# Binding a helical surface on a DUF1748 protein

The site on this DUF1748-domain-containing protein from Kickxellomycotina posed a problem of mixed chemistry. Its helices and adjoining loop presented aliphatic side chains and aromatic rings among polar and charged groups, so a binder had to cover nonpolar surface without leaving buried polar atoms unpartnered.

Target sequence: MGFFSKTLHVAIDALLVSTSLAGIKSSTGWAFKYHTLTEDKNIQKYIQNYLYCGEYTLDQAAKLMQKYPDFFEKSSK

Starting minibinder, 74 residues: SSKMIPFMIDFNRILIEGLKMFISILEELVESLKESGDEEAYEAAKAELEYVKDALEEAEEVLEELEEEEEEES

Modelled complex:
């Protein structure tokens, strides 16, 4: 059942992007190279913190899956 | 099922934590831009901060509704 409004969808999409980048980094080793895309240290720090939010969210999602084995199982592939 | 509502509650709590982290990040950005004097970037960051705060309020309302539903099923 979906309870998302349009406003909440946009916020969730932002989290989805950061979480997806964390997932790609975890599975492939490839990471966003934000240090070279801008000279503004405030924007670099913002991007760094945004990426960390995705890594934290990914870790919490994995822990959630462990809590609900009726819905999730560990894949061997 | 009896596990669906607890799962939705836990999922929404993770979402809320993520939104709170976004707010903290944006508050730091807003303060930094205020100090640098880049007024256009400052106003844009403030607008984004208010947008995410509104989203957090909505997410907390969804969590409250789910917690009420859990109580009715118990």
């Amino acid at each position: 059942m979906g309870f998302f409004s349009k406003t909440l969808h946009v916020a969730i999409d932002a989290l989805l992007v950061s979480t997806s980048l964390a997932g790609i980094k975890s599975s492939t080793g490839w990471a966003f190279k934000y240090h070279t895309l801008t000279e503004d240290k405030n924007i670099q720090k913002y991007i760094q913190n945004y990426l960390y939010c995705g890594e934290y969210t990914l870790d919490q999602a994995a822990k959630l899956m462990q809590k609900y084995p009726d819905f999730f199982e560990k894949s061997s592939k | 099922s009896s596990k669906m509502i607890p799962f939705m509650i836990d999922f929404n709590r993770i979402l809320i934590e993520g939104l709170k982290m976004f707010i903290s990040i944006l508050e730091e950005l807003v303060e930094s831009l205020k100090e640098s004097g880049d007024e256009e970037a400052y106003e844009a960051a403030k607008a984004e901060l208010e947008y995410v705060k509104d989203a957090l309020e909505e997410a907390e309302e969804v969590l409250e509704e789910l917690e009420e539903e859990e109580e009715e099923e118990s």

Every structure and outcome here was computed by a predictive model, and none was measured in a laboratory. A script made each candidate by editing the incumbent, the best binder so far, against which it was then compared.

## The binder's first helix and its neighbors

The first candidate changed Ile14 to Val and Ala55 to Ser, and the modelled interaction stayed about level. Valine kept target Gln60 but no longer reached Leu64, while serine replaced packing on target Thr7 with a hydrogen bond to its backbone. The changes may have offset each other, and neither was kept.

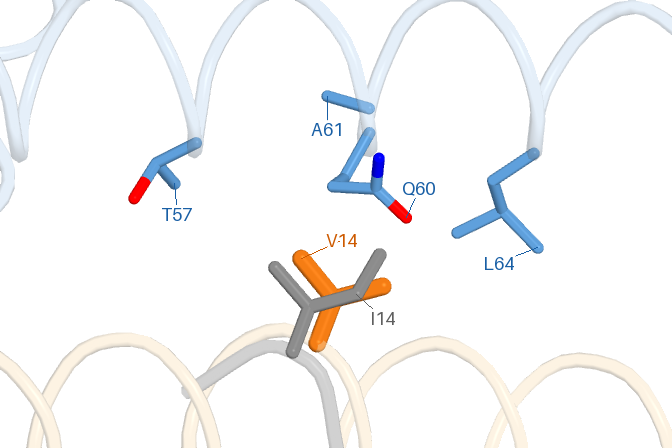
Binder Ile14 to Val, with the old side chain gray, the new one orange, and target Thr57, Gln60, Ala61 and Leu64 blue. These views use one predicted model apiece and draw its polar contacts as dashes; some don't hold up in repeat predictions, and the text doesn't count them.

Gly18 to Ala, Leu19 to Phe and Glu40 to Arg together had a neutral predicted effect. Alanine's methyl group rested on target Leu15, phenylalanine kept target Ala11 while trading Leu15 for Leu8, and arginine found no steady partner. Binder Glu17 lost its hydrogen bond to target Tyr56.

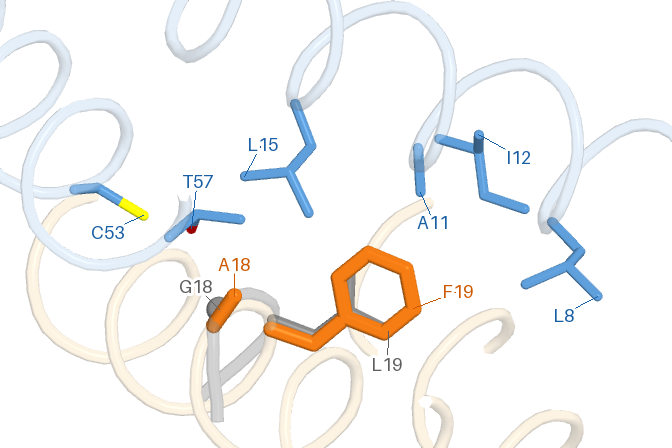
Binder Leu19 to Phe and Gly18 to Ala, near target Leu8, Ala11, Ile12 and Leu15.

With Phe7 to Ile and Leu19 to Ala, the modelled interaction got weaker. The original ring had lain against target Leu64, Tyr68, Phe71 and Phe72, and the leucine against target Ala11 and Leu15. Shrinking both plausibly cost nonpolar packing, but the candidate could not be placed reliably.

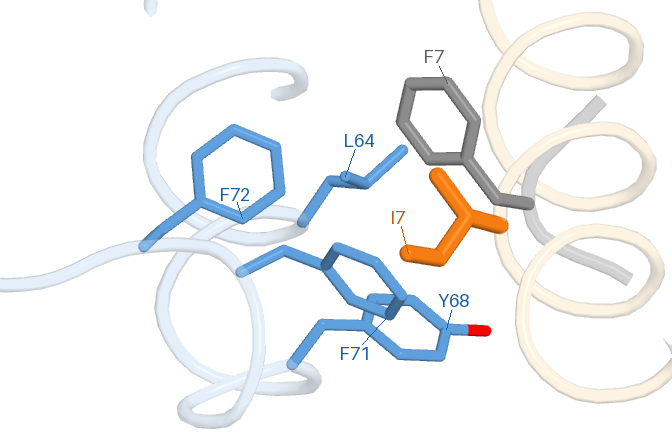
Binder Phe7 to Ile, among target Leu64, Tyr68, Phe71 and Phe72.

Phe7 to Glu with Asp10 to Lys had a strongly negative predicted effect. The resulting geometry was uncertain, though chemistry suggested two liabilities: a carboxylate replaced the ring in the target's aromatic cluster, and a positive charge replaced the salt-bridge partner of target Lys67.

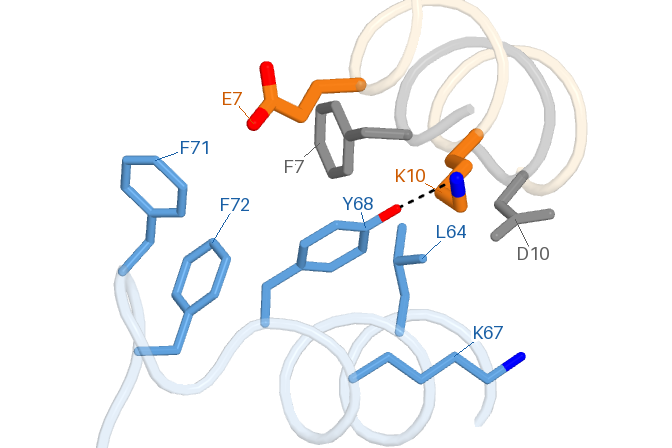
Binder Asp10 to Lys and Phe7 to Glu, beside target Leu64, Lys67, Tyr68, Phe71 and Phe72.

The next candidate combined Met8 to Ile, Glu17 to His and Leu19 to Trp, which weakened the modelled interaction. The methionine had only grazed target Met1, and the glutamate had hydrogen-bonded to target Tyr56. Tryptophan may have been too bulky where phenylalanine was tolerated, but no dependable structure emerged to support this.

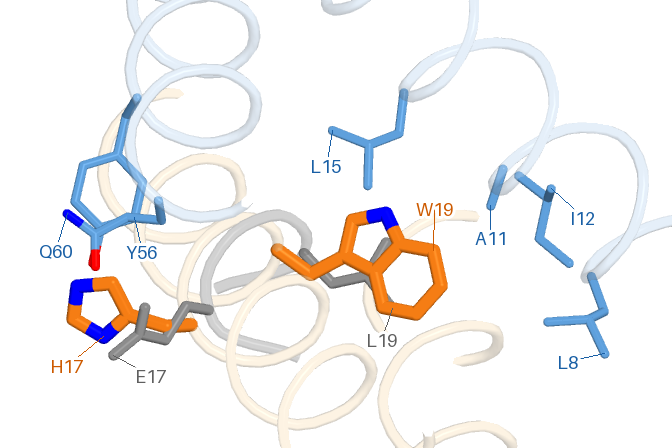
Binder Leu19 to Trp and Glu17 to His, with target Ala11, Leu15, Tyr56 and Gln60.

Changing Met21 to Lys and Tyr51 to Val made little difference to the prediction. Lysine retained target Tyr56 but gave up Tyr52 and Cys53. Valine still touched target Thr7, without tyrosine's hydrogen bond, and binder Asp38 came near the like charge of target Asp40. The contacts did not explain this tolerance.

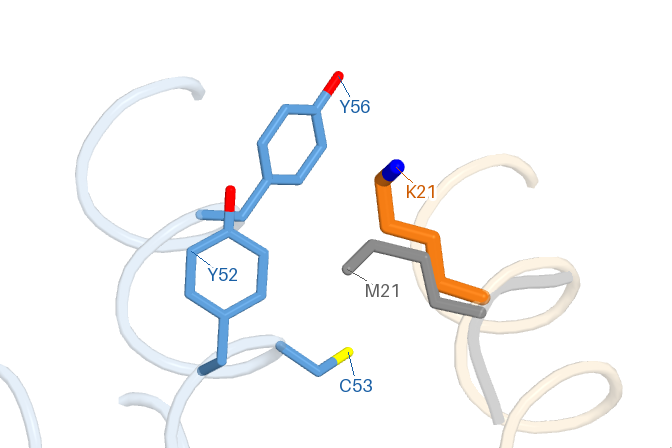
Binder Met21 to Lys, facing target Tyr52, Cys53 and Tyr56.

For Phe11 to Tyr and Glu28 to Arg, the predicted effect was negative. One edit added a hydroxyl to a ring that had packed against target Leu64, and the other reversed the charge paired with target Lys45. Either could have hurt, and the binding arrangement was doubtful. The starting design remained the incumbent.

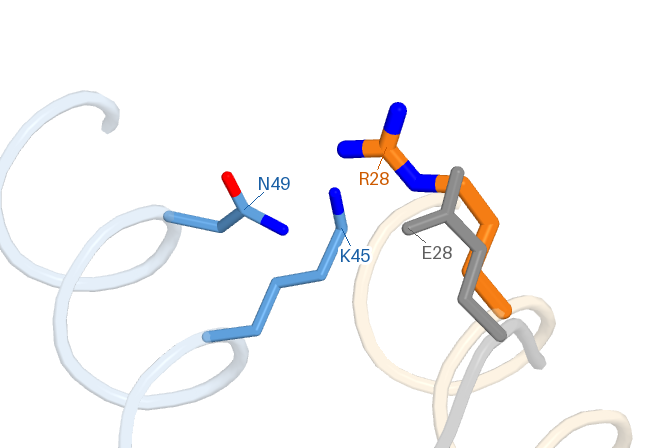
Binder Glu28 to Arg, near target Lys45 and Asn49.

## The lysines at either end of the site

Ser32 to Asp and Tyr51 to Ala made the modelled interaction much stronger, and both were carried forward. Serine had simply rested against target Asn42, whereas aspartate formed a salt bridge with target Lys45 and a hydrogen bond with Tyr46. Alanine gave up nearly all of tyrosine's contact with target Thr7 and Val10, while binder Val62 reached target Phe4. The new polar pairing was a plausible cause, though neither edit was tested alone.

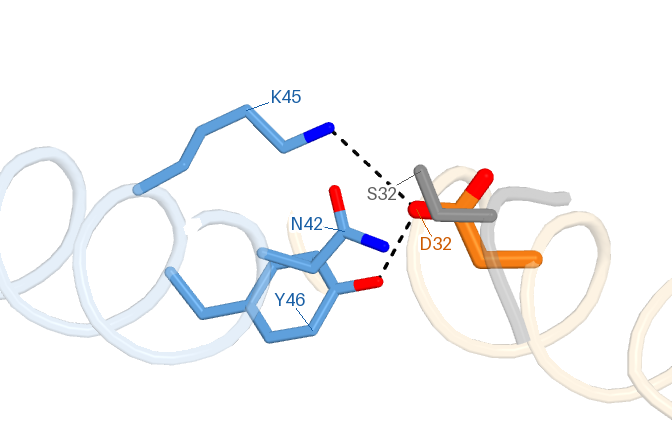
Binder Ser32 to Asp, with target Asn42, Lys45 and Tyr46.

Asp10 to Glu and Glu17 to Arg made the modelled interaction much weaker. The longer acid preserved the salt bridge to target Lys67 and the hydrogen bond to Tyr68, but stopped packing on that ring. Arginine settled against target Tyr56, and binder Phe22 lost target Leu15 and Cys53. These shifts did not clearly account for so large a drop.

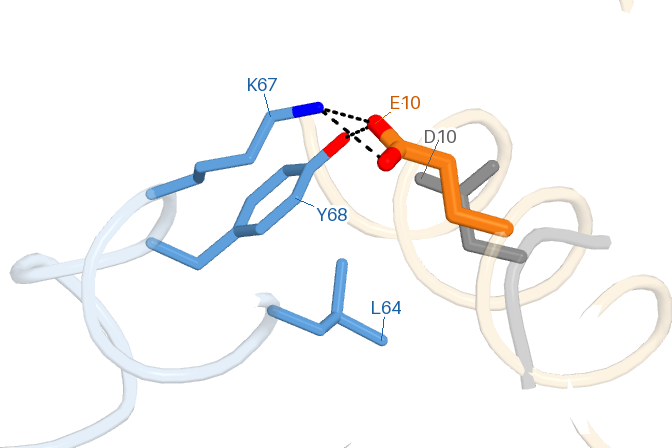
Binder Asp10 to Glu, beside target Leu64, Lys67 and Tyr68.

## The central tyrosines and the aromatic loop

The predicted effect of Asp10 to Gln and Phe22 to Lys was negative. Neutral glutamine kept the hydrogen bond to target Tyr68 but lost the salt bridge to Lys67. Lysine stayed on target Tyr50 and bonded to the Ala14 backbone, leaving Leu15 and Cys53. That new bond apparently could not repay the lost charge pairing and packing.

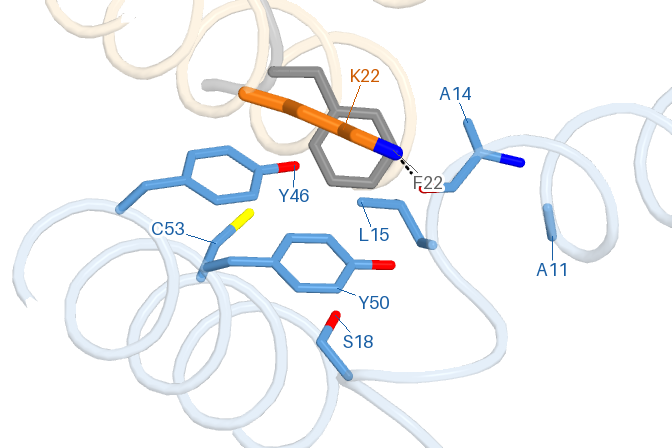
Binder Phe22 to Lys, among target Ala14, Leu15, Tyr50 and Cys53.

A candidate carrying Met4 to Lys, Phe7 to Tyr and Phe22 to Leu had a far weaker modelled interaction. Lysine lost methionine's contact with target Phe71, tyrosine held only target Tyr68 and Phe72, and leucine only target Leu15 and Tyr50. Thinner hydrophobic packing, perhaps especially at the target's loop, offered a likely explanation.

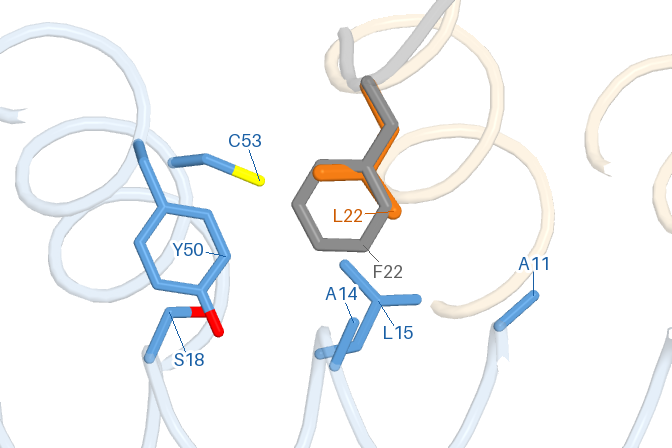
Binder Phe22 to Leu, near target Ala14, Leu15, Tyr50 and Cys53.

Lys3 to Ser, Ile25 to Tyr and Ala51 to Met had a positive predicted effect, giving a new incumbent. Isoleucine had touched target Asn49 and Tyr50, while the broader tyrosine spanned Asn49, Tyr52 and Cys53. Serine surrendered a salt bridge to target Asp70, and methionine scarcely reached target Thr7. The ring therefore seemed the likeliest contributor, although it was not isolated.

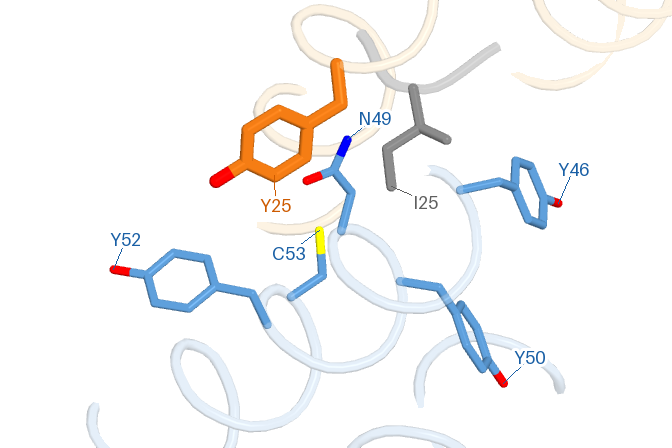
Binder Ile25 to Tyr, facing target Asn49, Tyr50, Tyr52 and Cys53.

When Phe22 to Met was paired with Tyr25 to Ile, the modelled interaction weakened. Methionine touched target Leu15 instead of Tyr46, Tyr50 and Cys53, and isoleucine exchanged target Tyr52 and Cys53 for Tyr46. Binder Glu48 also lost its hydrogen bond to target Tyr46, which may have added to the cost.

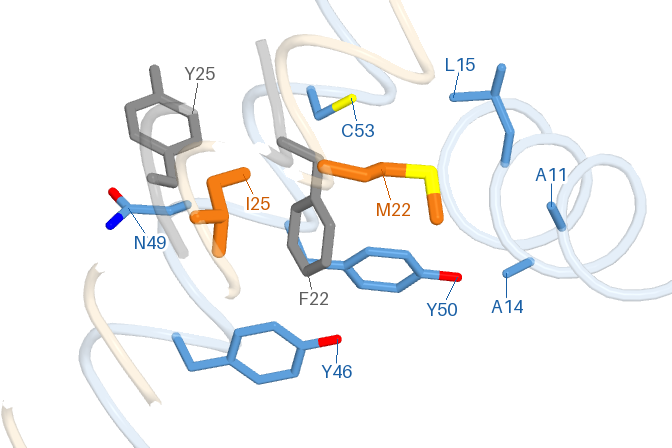
Binder Tyr25 to Ile and Phe22 to Met, with target Leu15, Tyr46, Asn49, Tyr50 and Cys53.

Ile5 to Leu and Glu17 to Arg left the prediction essentially unchanged and were not adopted. Binder position 5 had no stable contact in either form. Arginine hydrogen-bonded to target Tyr56, which glutamate had only brushed, but competition from water can make such bonds worth little.

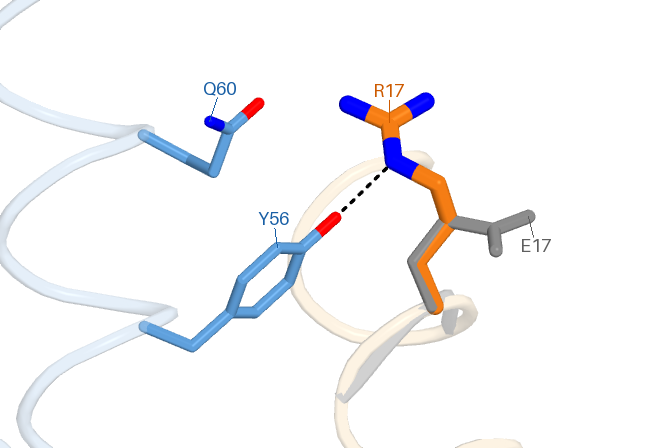
Binder Glu17 to Arg, beside target Tyr56 and Gln60.

After Leu15 to Ile, Phe22 to Leu and Tyr25 to Ile, the modelled interaction held roughly steady, and the incumbent stayed. Binder Ile15 kept target Leu15 but lost Ile12. Binder Leu22 lay on target Leu15 and Tyr50, and binder Ile25 on target Tyr46, Asn49 and Tyr50. Suitable aliphatic side chains could apparently stand in for both rings.

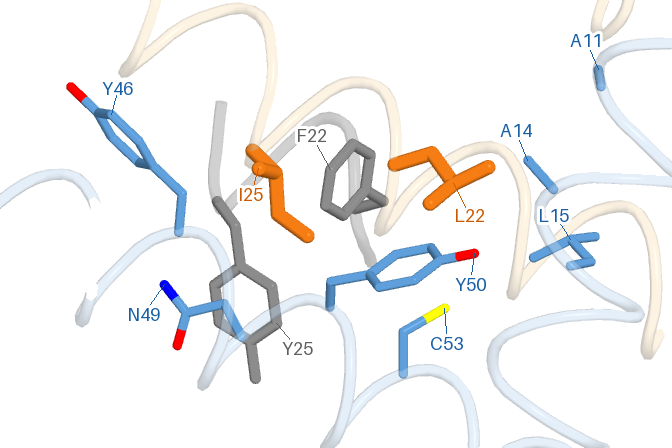
Binder Phe22 to Leu and Tyr25 to Ile, near target Leu15, Tyr46, Asn49 and Tyr50.

Pairing Leu15 to Ile with Tyr25 to Thr gave a large negative predicted effect. Isoleucine again lost target Ile12, while threonine touched target Tyr46 and Asn49 but missed Tyr52 and Cys53. Since the preceding candidate had tolerated binder Ile15, the small, polar threonine was the likelier liability.

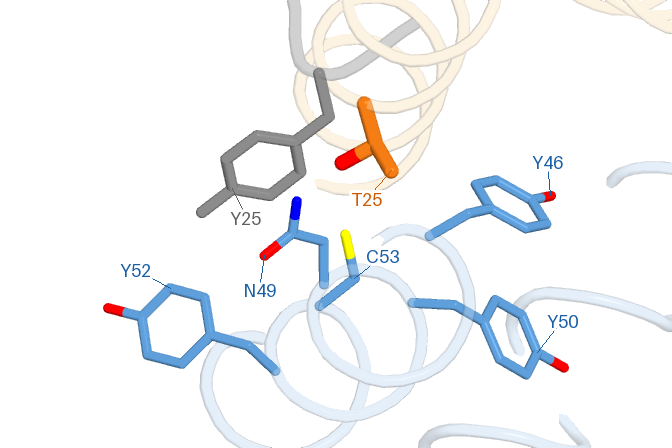
Binder Tyr25 to Thr, among target Tyr46, Asn49, Tyr52 and Cys53.

## Around target Tyr46 and Tyr68

With Phe7 to His and Glu48 to Gln, the modelled interaction got far weaker. The phenylalanine had packed against target Leu64, Tyr68 and Phe72, and the glutamate had touched and hydrogen-bonded to target Tyr46. A more polar ring or the loss of the acid could have disturbed these contacts, but the pose was too uncertain to tell.

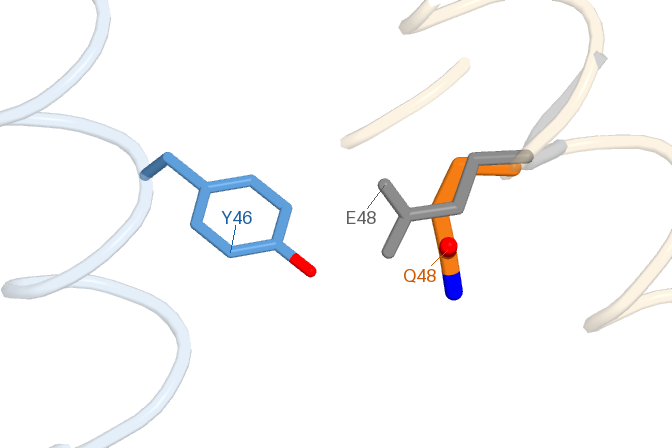
Binder Glu48 to Gln beside target Tyr46, with the candidate laid onto the incumbent's pose.

Asp10 to Glu and Gly18 to Ala strengthened the modelled interaction, and both entered the incumbent. Glutamate kept the bonds to target Lys67 and Tyr68, alanine packed against target Leu15 where glycine had hardly reached, and binder Phe11 gained target Ala61. Alanine may have filled a small gap and steadied the helix. However, each edit had appeared earlier in a candidate that brought no gain, so the benefit probably depended on the surrounding sequence.

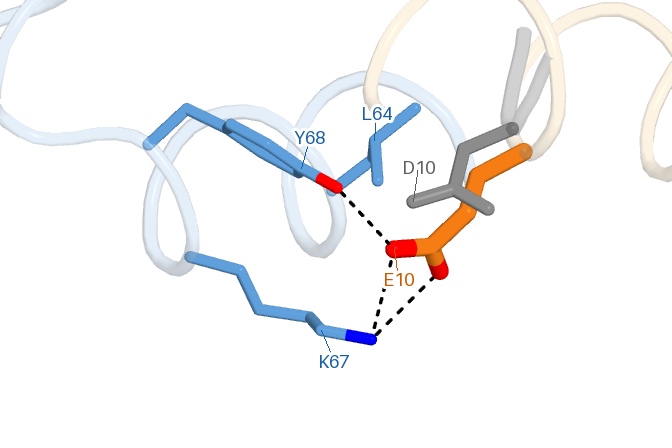
Binder Asp10 to Glu, with target Leu64, Lys67 and Tyr68.

For Met4 to Leu, Glu10 to Ser and Ala59 to His, the predicted effect was strongly negative. Leucine preserved the contact with target Phe71, and histidine reached target Ala11. Serine still touched target Leu64 but lost the bonds to Lys67 and Tyr68, the most evident possible cause.

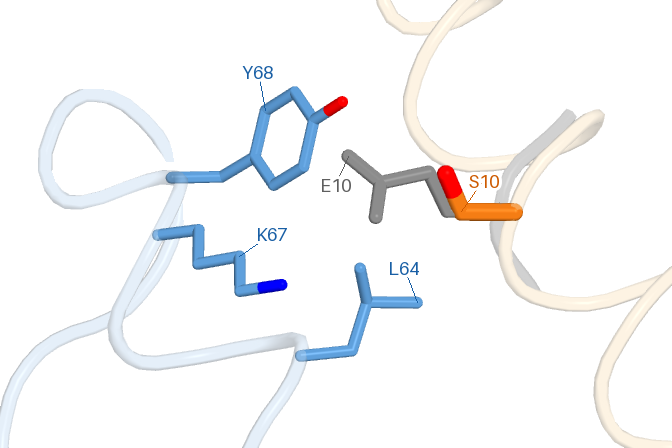
Binder Glu10 to Ser, facing target Leu64, Lys67 and Tyr68.

## The whole interface

The best design carried Lys3 to Ser, Asp10 to Glu, Gly18 to Ala, Ile25 to Tyr, Ser32 to Asp and Tyr51 to Met. Its interface was confidently predicted, and its modelled interaction was much stronger than the starting design's.

Final sequence: SSSMIPFMIEFNRILIEALKMFISYLEELVEDLKESGDEEAYEAAKAELEMVKDALEEAEEVLEELEEEEEEES

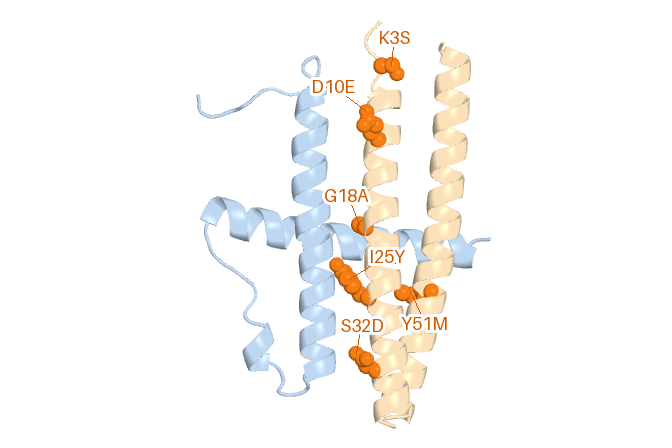
The final complex, with the target pale blue, the binder pale orange, and side chains that differ from the start as orange spheres.

The predictions favored a hydrophobic helix face with an acid near each end: binder Glu10 or Asp10 for target Lys67 and Tyr68, and binder Asp32 for target Lys45. They favored phenylalanine at binder position 7, against target Leu64, Tyr68 and Phe72. Every candidate that replaced it fared worse, though always alongside other edits.

In the middle, the preferred design set binder Ala18 against target Leu15, and binder Phe22 and Tyr25 against the target's central tyrosines and Cys53, with leucine and isoleucine a tolerated alternative pair. Binder Phe11, Ile14, Leu19 and Met21 extended the nonpolar face. From the second helix, binder Glu48 hydrogen-bonded to target Tyr46, and binder Glu58 to the target backbone at Ser5 and Leu8.

As far as combined edits could show, the predictions disfavored removing or reversing the acid at binder position 10, placing a charge at 7 or 22, and putting a small polar side chain at 25.